# Side-chain edits at a nanobody interface with a molybdopterin synthase subunit

The target is the sulfur carrier subunit of a bacterial molybdopterin synthase: MITVHIKLFALGRELIGTGELDWNCPEGTTVETLLKQLKNEYPRFAELTSFLTAVNMEYVEPNTALKDGDEVAIIPPVSGG

The starting binder is a nanobody (VHH): QVQLVESGGGLVQPGGSLRLSCAASGIGVDIAIAGWYRQAPGKQRELVARSILGELTKYADSVKGRFTISRDNDKSTVYLQMNSLKPEDTAVYYCNIVGFLRGTYKPFPSWGQGTQVTVSS

In silico complex, binder last:
């Protein structure tokens, strides 16, 4: 089991109810799998239709494997300045 | 395609200030991750500043308190305000933007070509 630190922004923060969330998951969990787990726990997360994911502040593809202690940011489009 | 254009570099005396700009051309992007990096001659490129949506920000220790990253999302532009400049800040500065293309909402990672900053008396 590993623990990752999820950071949520804008609509994602509103839908989950917090800007930060610690998540326990099996070793070898990918970003894509993490997102599915998150949607199962927080069904309103499905309302977030567009976003990208960063691991440790770097943009990654969904099949990227997570490591213990990774910071996972879920970043929706935000218009305006 | 979308290209990044850096500007605002130049020659400045120690203690001076510069403001770097990095603008995406074309239809533009909604900025998610913005970053500034620098590379001095004979050294590896190093992180200067990075931010996610202007909310989560990281600075290199050597620039903390002197440099400020910011953005104007409507103009698809990222800035680096550099104050109290020192000779060791001399480098080519590169911007990096990861955002969403405004036509397709696809993630768009891109790098600028760099702008020279020289701090010298």
């Amino acid at each position: 089991m590993i623990t990752v630190h999820i950071k949520l922004f804008a609509l994602g923060r509103e839908l989950i109810g917090t800007g930060e969330l610690d998540w326990n998951c099996p070793e070898g969990t990918t970003v894509e799998t993490l997102l599915k787990q998150l949607k199962n726990e927080y069904p309103r997360f499905a309302e977030l239709t567009s976003f990208l994911t960063a691991v440790n502040m770097e943009y990654v593809e969904p099949n990227t494997a997570l490591k213990d202690g990774d910071e996972v940011a879920i970043i929706p489009p935000v218009s305006g300045g | 395609q979308v290209q990044l254009v850096e500007s605002g570099g130049g020659l400045v005396q120690p203690g001076g200030s510069l403001r770097l700009s990095c603008a995406a051309s074309g239809i533009g992007v909604d900025i998610a991750i913005a970053g500034w990096y620098r590379q001095a001659p004979g050294k590896q490129r190093e992180l200067v500043a990075r931010s996610i949506l202007g909310e989560l920000t990281k600075y290199a220790d050597s620039v903390k308190g002197r440099f400020t990253i910011s953005r104007d999302n409507d103009k698809s532009t990222v800035y680096l305000q550099m104050n109290s400049l020192k000779p060791e800040d001399t480098a080519v500065y590169y911007c990096n933007i990861v955002g969403f293309l405004r036509g397709t909402y696809k993630p768009f990672p891109s790098w600028g070509q760099g702008t020279q900053v020289t701090v010298s008396s």

The site centres on a hydrophobic surface formed by target strand residues Phe9, Leu52, Ala54, Ala73 and Ile75. Around it lie Lys7, the helical Arg13, and the target loops Ser50–Phe51, Met57–Tyr59 and Pro76–Gly80. All structures and effects on binding described here come from prediction, not from experiment.

Each variant is compared with the template, the best design up to that point. Numbering runs sequentially along each chain and follows no antibody scheme. Residues belong to the nanobody unless identified as the target's.

## 1. Gly28Ser and Val29Arg

Both edits fall in CDR1, where neither Gly28 nor Val29 makes steady contact with the target. The variant ranks level with the starting design, which remains the template. Ser28 stays clear of the target and Arg29 only grazes target Gly80. Asp30 picks up target Val78 while Leu56 leaves target Met57, so the small shifts may cancel.

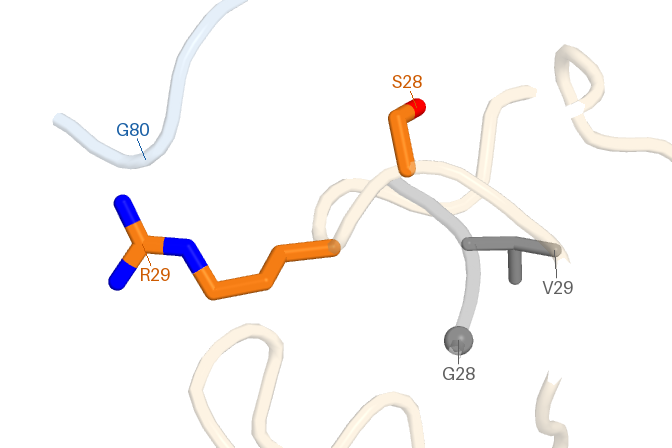
Gly28Ser and Val29Arg near target Gly80, with the old binder laid onto the new pose, old side chains in gray, new ones in orange and target residues in blue. These views use one predicted model apiece and draw its polar contacts as dashes; the text follows the consensus of the predictions, so the two can differ.

## 2. Ala32Asn

Ala32 in CDR1 rests against target Leu52 and Ile75. Its replacement by asparagine brings a large predicted loss. Asn32 keeps these contacts and adds a hydrogen bond to the backbone of target Pro76. That bond probably cannot repay the cost of fitting a larger, polar group between hydrophobic side chains.

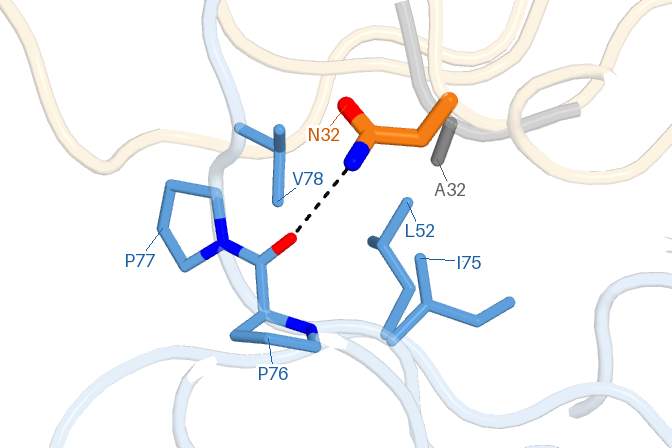
Ala32Asn beside target Leu52, Ile75, Pro76, Pro77 and Val78.

## 3. Ile33Leu and Ile52Leu

Ile33 in CDR1 touches target Tyr59 and Ile75, and Ile52 in CDR2 touches target Phe9, Met57 and Ile75. With leucine at both positions, the design underperforms in silico. Leu33 trades target Ile75 for Ala54 and Met57, Leu52 loses target Met57, and the salt bridge from Glu55 to target Arg13 disappears. Moving the side-chain branch points seems to disturb the fit, though this variant cannot separate the edits.

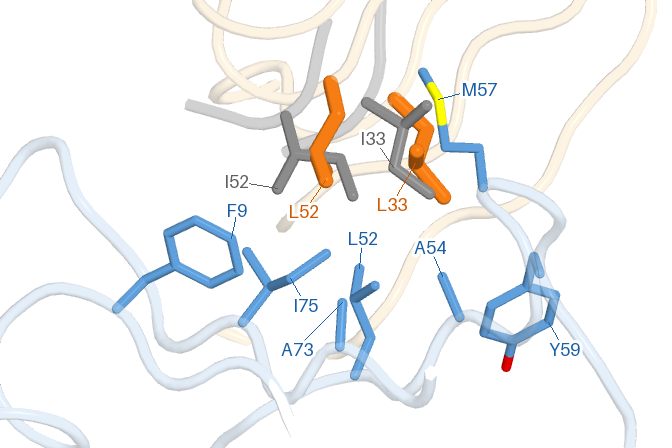
Ile33Leu and Ile52Leu among target Phe9, Leu52, Ala54, Met57, Tyr59, Ala73 and Ile75.

## 4. Ser51Glu

Ser51 in CDR2 makes only glancing contact with target Met57. Glutamate here is expected to enhance affinity, and the variant becomes the template. Glu51 is just as peripheral, but its neighbour Arg50 now lies against target Glu58. The benefit may be indirect, arising from how CDR2 holds that arginine.

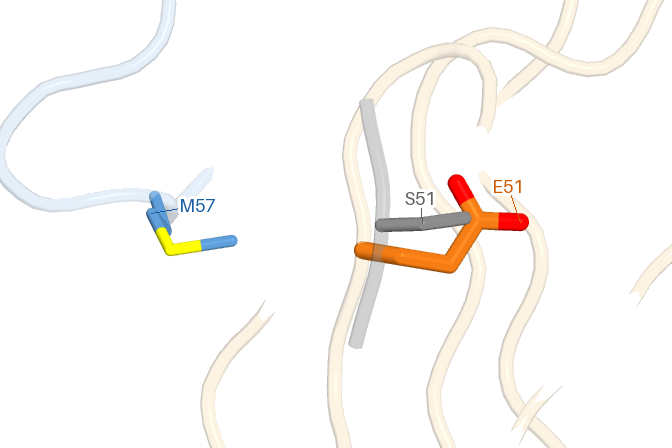
Ser51Glu next to target Met57.

## 5. Glu51Arg and Ile52Val

These edits reverse the charge of Glu51, at the edge of target Met57, and shorten Ile52, which contacts target Phe9, Met57 and Ile75. The variant ranks lower. Arg51 has no steady target contact, while Val52 keeps the partners of isoleucine. Looser packing, a positive charge beside Arg50, or both could be responsible.

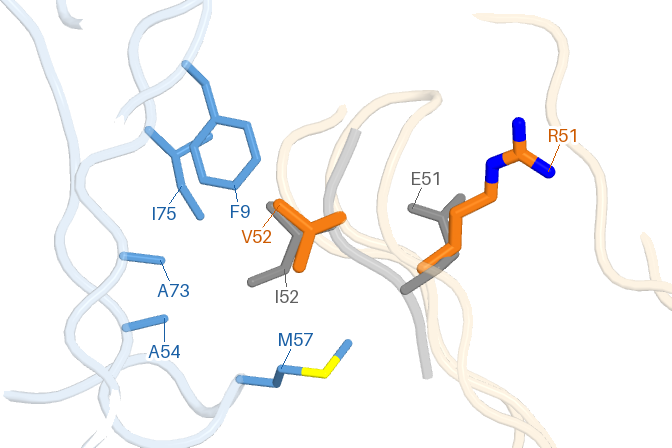
Glu51Arg and Ile52Val with target Phe9, Ala54, Met57, Ala73 and Ile75.

## 6. Ile52Leu

Ile52, set against target Phe9, Met57 and Ile75, now becomes leucine on its own. The modelled interaction gets much weaker. Leu52 touches the same residues, but Ala32 loses target Leu52, Ile33 moves from target Tyr59 to Met57, and Arg50 no longer lies against target Glu58. The shape of isoleucine appears to matter, since a side chain of equal size unsettles its neighbours.

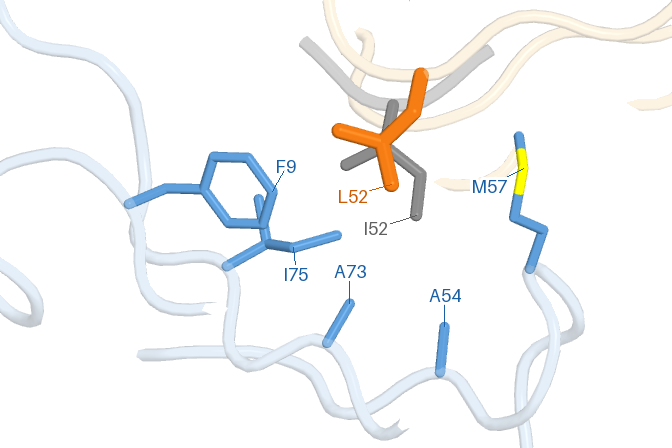
Ile52Leu facing target Phe9, Ala54, Met57, Ala73 and Ile75.

## 7. Leu56Pro and Phe100Tyr

Leu56 in CDR2 contacts target Met57, and Phe100 in CDR3 sits among target Phe51, Leu52, Pro76 and Pro77. The pair of edits is expected to reduce affinity sharply. The binding pose shifts and Pro56 loses steady contact. Tyr100 hydrogen-bonds to the backbone of target Leu52 and Ile75 but gives up target Phe51. Either a constrained CDR2 backbone or a hydroxyl in a nonpolar pocket might cause the shift.

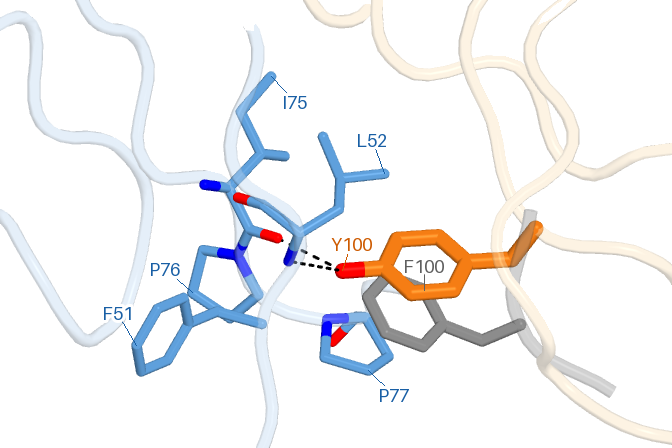
Phe100Tyr among target Phe51, Leu52, Ile75, Pro76 and Pro77.

## 8. Glu51Tyr

Glu51, which only brushes target Met57, is exchanged for an aromatic residue. The variant ranks far below the template. Tyr51 finds no steady partner, and the packing of Ile33 on target Tyr59 and of Arg50 on target Glu58 is lost. This again suggests that position 51 acts through the residues around it.

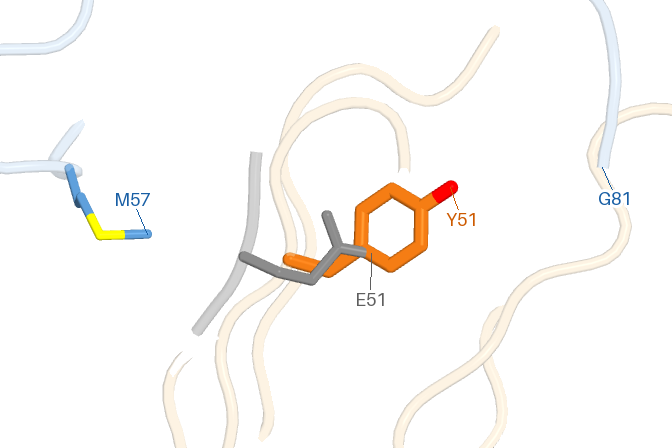
Glu51Tyr with target Met57 and Gly81.

## 9. Pro109Gln

Pro109 in CDR3 leans on target Tyr59. The glutamine variant outperforms the template in silico and replaces it, carrying Glu51 forward. Gln109 touches the tyrosine only lightly, and Pro107 loses target Leu52, so the contacts do not explain the gain. Removing proline may let the end of CDR3 relax.

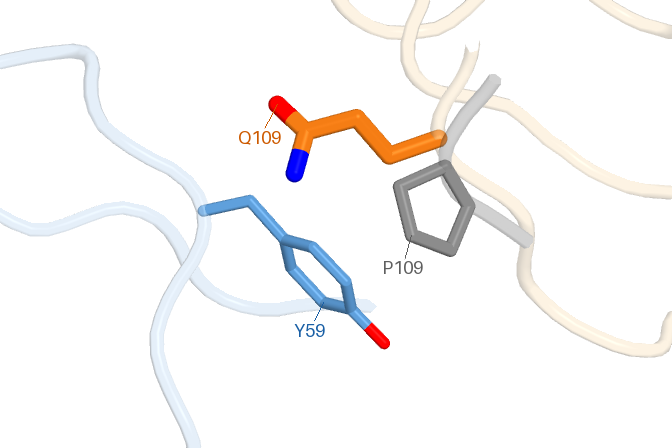
Pro109Gln beside target Tyr59.

## 10. Ile33Leu

In the current template, Ile33 contacts target Ile75. Leucine alone at this position leaves the ranking essentially unchanged, and isoleucine is kept. Leu33 retains target Ile75 and reaches Met57, while Leu56 loses target Phe9. Position 33 seems more tolerant than position 52, which points to Ile52Leu as the likelier cause of the loss in variant 3.

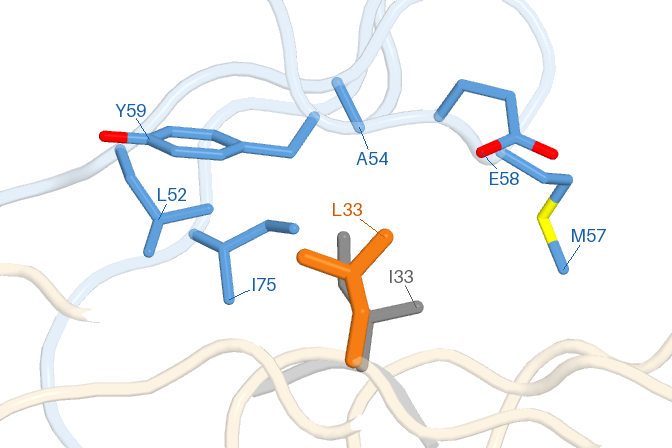
Ile33Leu with target Leu52, Ala54, Met57, Glu58, Tyr59 and Ile75.

## 11. Leu53Asp and Phe100Trp

Leu53 in CDR2 covers target Phe9, Ile75 and Val78, while Phe100 contacts target Phe51, Leu52, Pro76 and Pro77. A large predicted loss follows the two edits. Asp53 keeps only target Phe9. Trp100 extends to target Ile75, and Ala32 loses its hold on target Leu52 and Ile75. A charge on a hydrophobic surface and an oversized ring are both plausible causes.

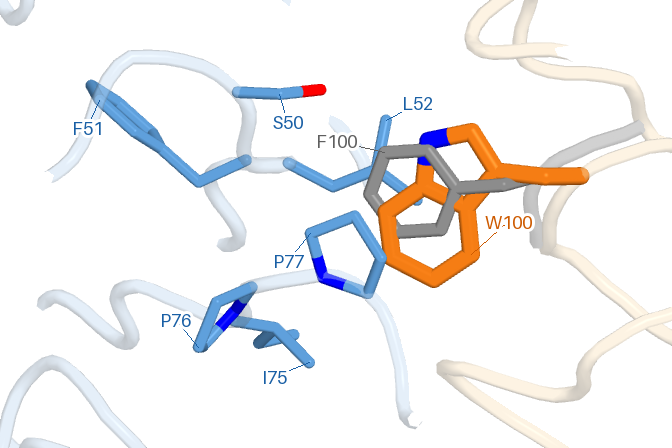
Phe100Trp among target Ser50, Phe51, Leu52, Ile75, Pro76 and Pro77.

## 12. Gly99Thr

Gly99 in CDR3 makes faint contact with target Leu52. With threonine, the design underperforms by a wide margin in silico. Thr99 has no steady target contact, and Ala32 slips off target Ile75. Glycine may allow a backbone shape or a close approach, just before Phe100, that a branched side chain prevents.

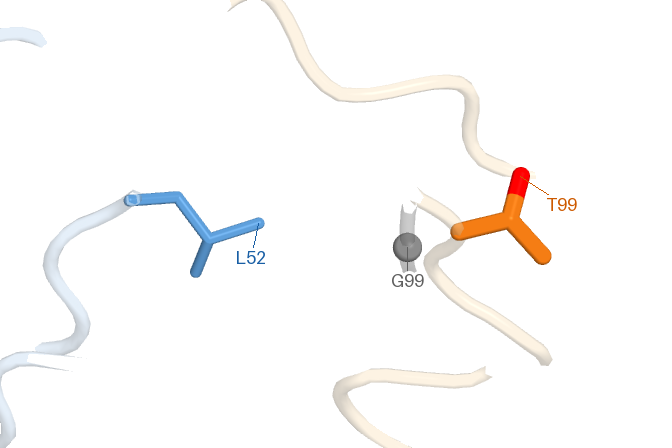
Gly99Thr near target Leu52.

## 13. Asp30Asn and Gly99Ser

Asp30 in CDR1 skims target Pro77, Val78 and Ser79, and Gly99 skims target Leu52. The modelled interaction gets weaker with these edits. Asn30 packs against target Pro77 and hydrogen-bonds to the backbone of target Val78, but Ser99, like threonine, makes no steady contact. The result fits a preference for glycine at 99, although the effect of Asn30 is not isolated.

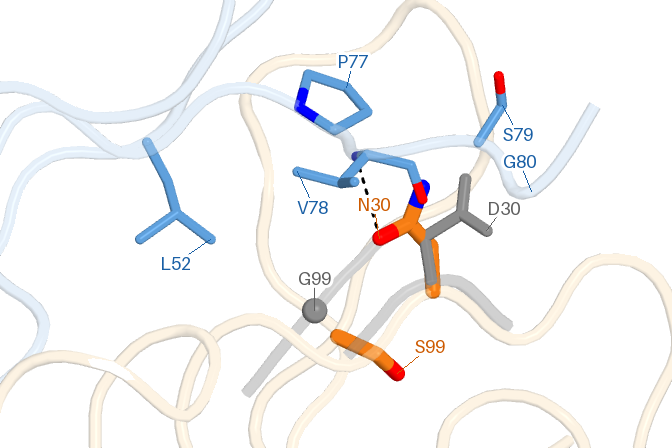
Asp30Asn and Gly99Ser with target Leu52, Pro77, Val78, Ser79 and Gly80.

## 14. Val98Leu

Val98 in CDR3 lies against target Tyr59. Lengthening it to leucine is expected to reduce affinity greatly. Leu98 keeps that contact and nothing changes elsewhere, so the contacts offer no explanation. The available space may simply be too small.

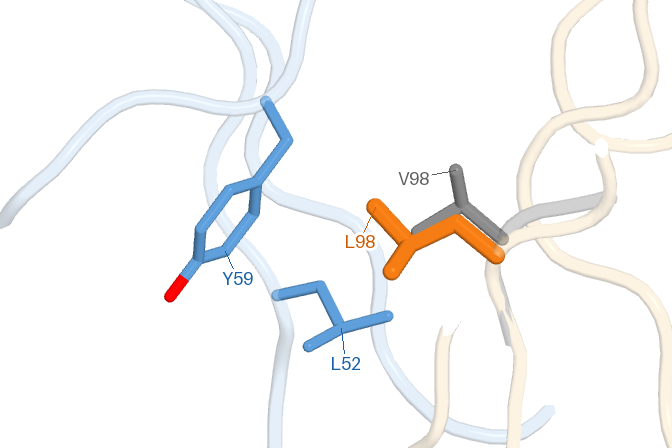
Val98Leu near target Leu52 and Tyr59.

## 15. Val98Ile

Isoleucine preserves the branching of Val98, the neighbour of target Tyr59, while adding a carbon. This variant ranks much lower. Ile98 reaches target Leu52 as well, but Arg50 loses its hydrogen bond to the backbone of target Met57 and its salt bridge with target Glu58. Both larger residues thus suggest a space suited to valine.

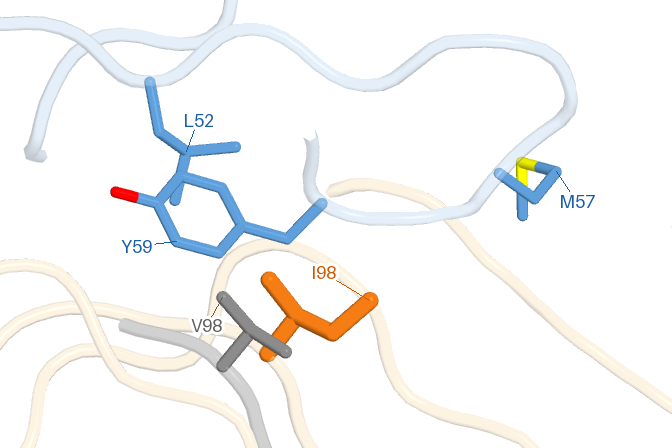
Val98Ile with target Leu52, Met57 and Tyr59.

## 16. Val29Arg and Tyr105Glu

Val29 in CDR1 has no steady target contact, and Tyr105 in CDR3 rests on target Pro77. Together the edits give a predicted gain, and they join Glu51 and Gln109 in the template.

Arg29 lies along target Pro77 and Val78 and hydrogen-bonds to target Ser79, while Glu105 only grazes target Ser50 and Pro77. Asp30 forms a backbone-to-backbone hydrogen bond with target Val78, and framework Tyr37 bonds to target Glu58. Arginine at 29 made no such contacts in variant 1, so removing the tyrosine may open its way to target Pro77. Neither edit can be credited alone.

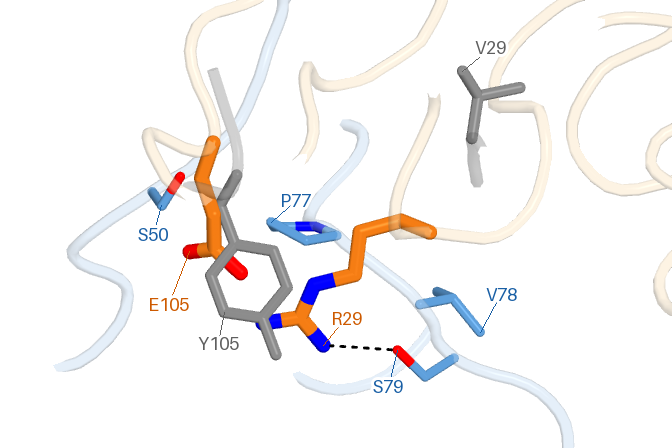
Val29Arg and Tyr105Glu near target Ser50, Pro77, Val78 and Ser79, with the old binder laid onto the new pose.

## 17. Phe100Leu

Phe100, enclosed by target Phe51, Leu52, Pro76 and Pro77, becomes a smaller aliphatic residue. The modelled interaction weakens markedly. Leu100 misses target Pro76, Arg29 leaves target Pro77 and Val78, and Asp30 loses its backbone bond. The flat ring probably fills the pocket and steadies the target's proline-containing loop against CDR1.

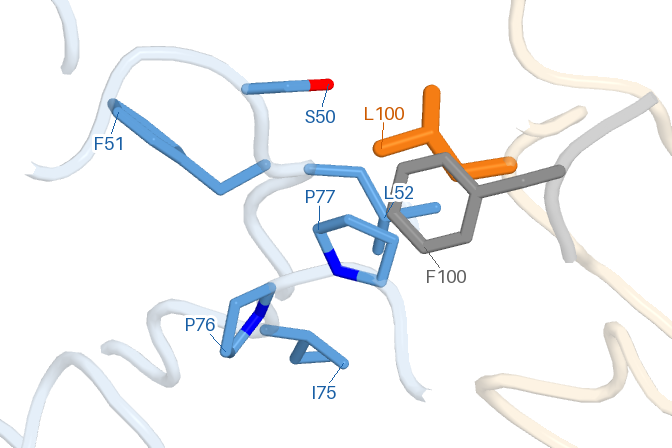
Phe100Leu among target Ser50, Phe51, Leu52, Ile75, Pro76 and Pro77.

## 18. Ala32Leu

Ala32 now touches target Leu52 and Ile75 only lightly. Substituting leucine produces a large predicted loss. Leu32 packs against both, but Arg29 and Asp30 lose their packing and backbone bond, respectively, with target Val78, and Val98 leaves target Leu52. Since polar asparagine and nonpolar leucine both rank far below alanine, size is the likely constraint.

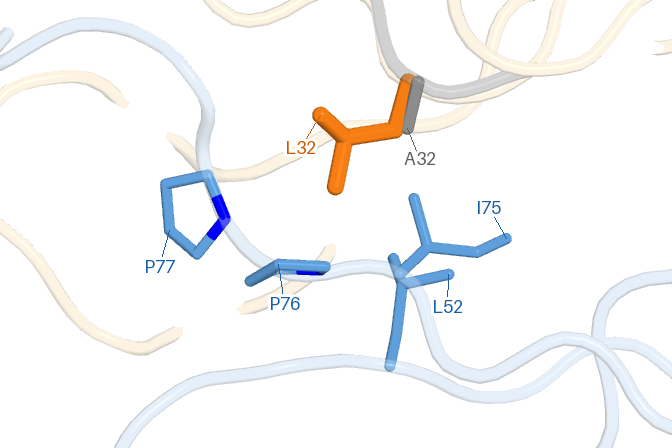
Ala32Leu beside target Leu52, Ile75, Pro76 and Pro77.

## The resulting design

The best design is variant 16, which carries Val29Arg, Ser51Glu, Tyr105Glu and Pro109Gln. It ranks far higher than the starting nanobody, and its interface is predicted with confidence.

Its sequence is: QVQLVESGGGLVQPGGSLRLSCAASGIGRDIAIAGWYRQAPGKQRELVAREILGELTKYADSVKGRFTISRDNDKSTVYLQMNSLKPEDTAVYYCNIVGFLRGTEKPFQSWGQGTQVTVSS

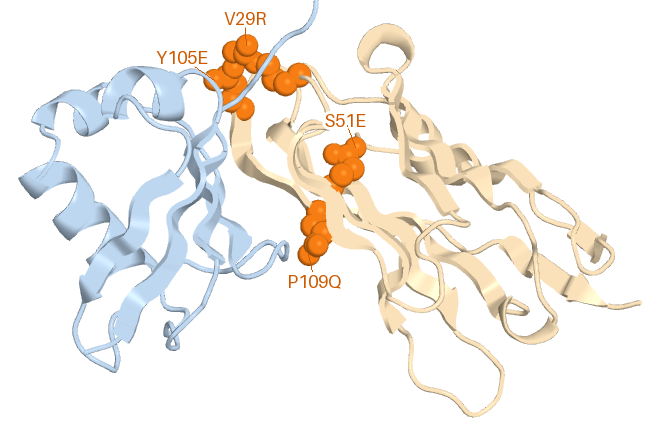
The final complex, with the target in pale blue, the binder in pale orange and side chains that differ from the start as orange spheres.

## What the target asks of a binder

The predictions favor a closely fitted hydrophobic centre. Isoleucine at 52 and leucine at 53 cover target Phe9 and Ile75, supported by Leu56 and by isoleucine or leucine at 33. Phenylalanine at 100 suits the pocket of target Phe51, Leu52, Pro76 and Pro77. Small residues are preferred nearby: alanine at 32, valine at 98 and glycine at 99.

Polar contacts line the rim in the model. Arg50 and Tyr37 engage the target's Met57–Glu58 loop, Glu55 pairs with target Arg13, and Arg29 and Asp30 hold the target's Pro77–Ser79 stretch. The predicted gains come from peripheral positions: glutamate at 51, glutamine at 109, and arginine at 29 together with glutamate at 105.

The predictions argue against added bulk at 32, 98 and 99, leucine at 52 or 100, and tyrosine at 51. They also disfavor new polar groups in the hydrophobic centre, even where these form hydrogen bonds, although most such edits were tested only in pairs.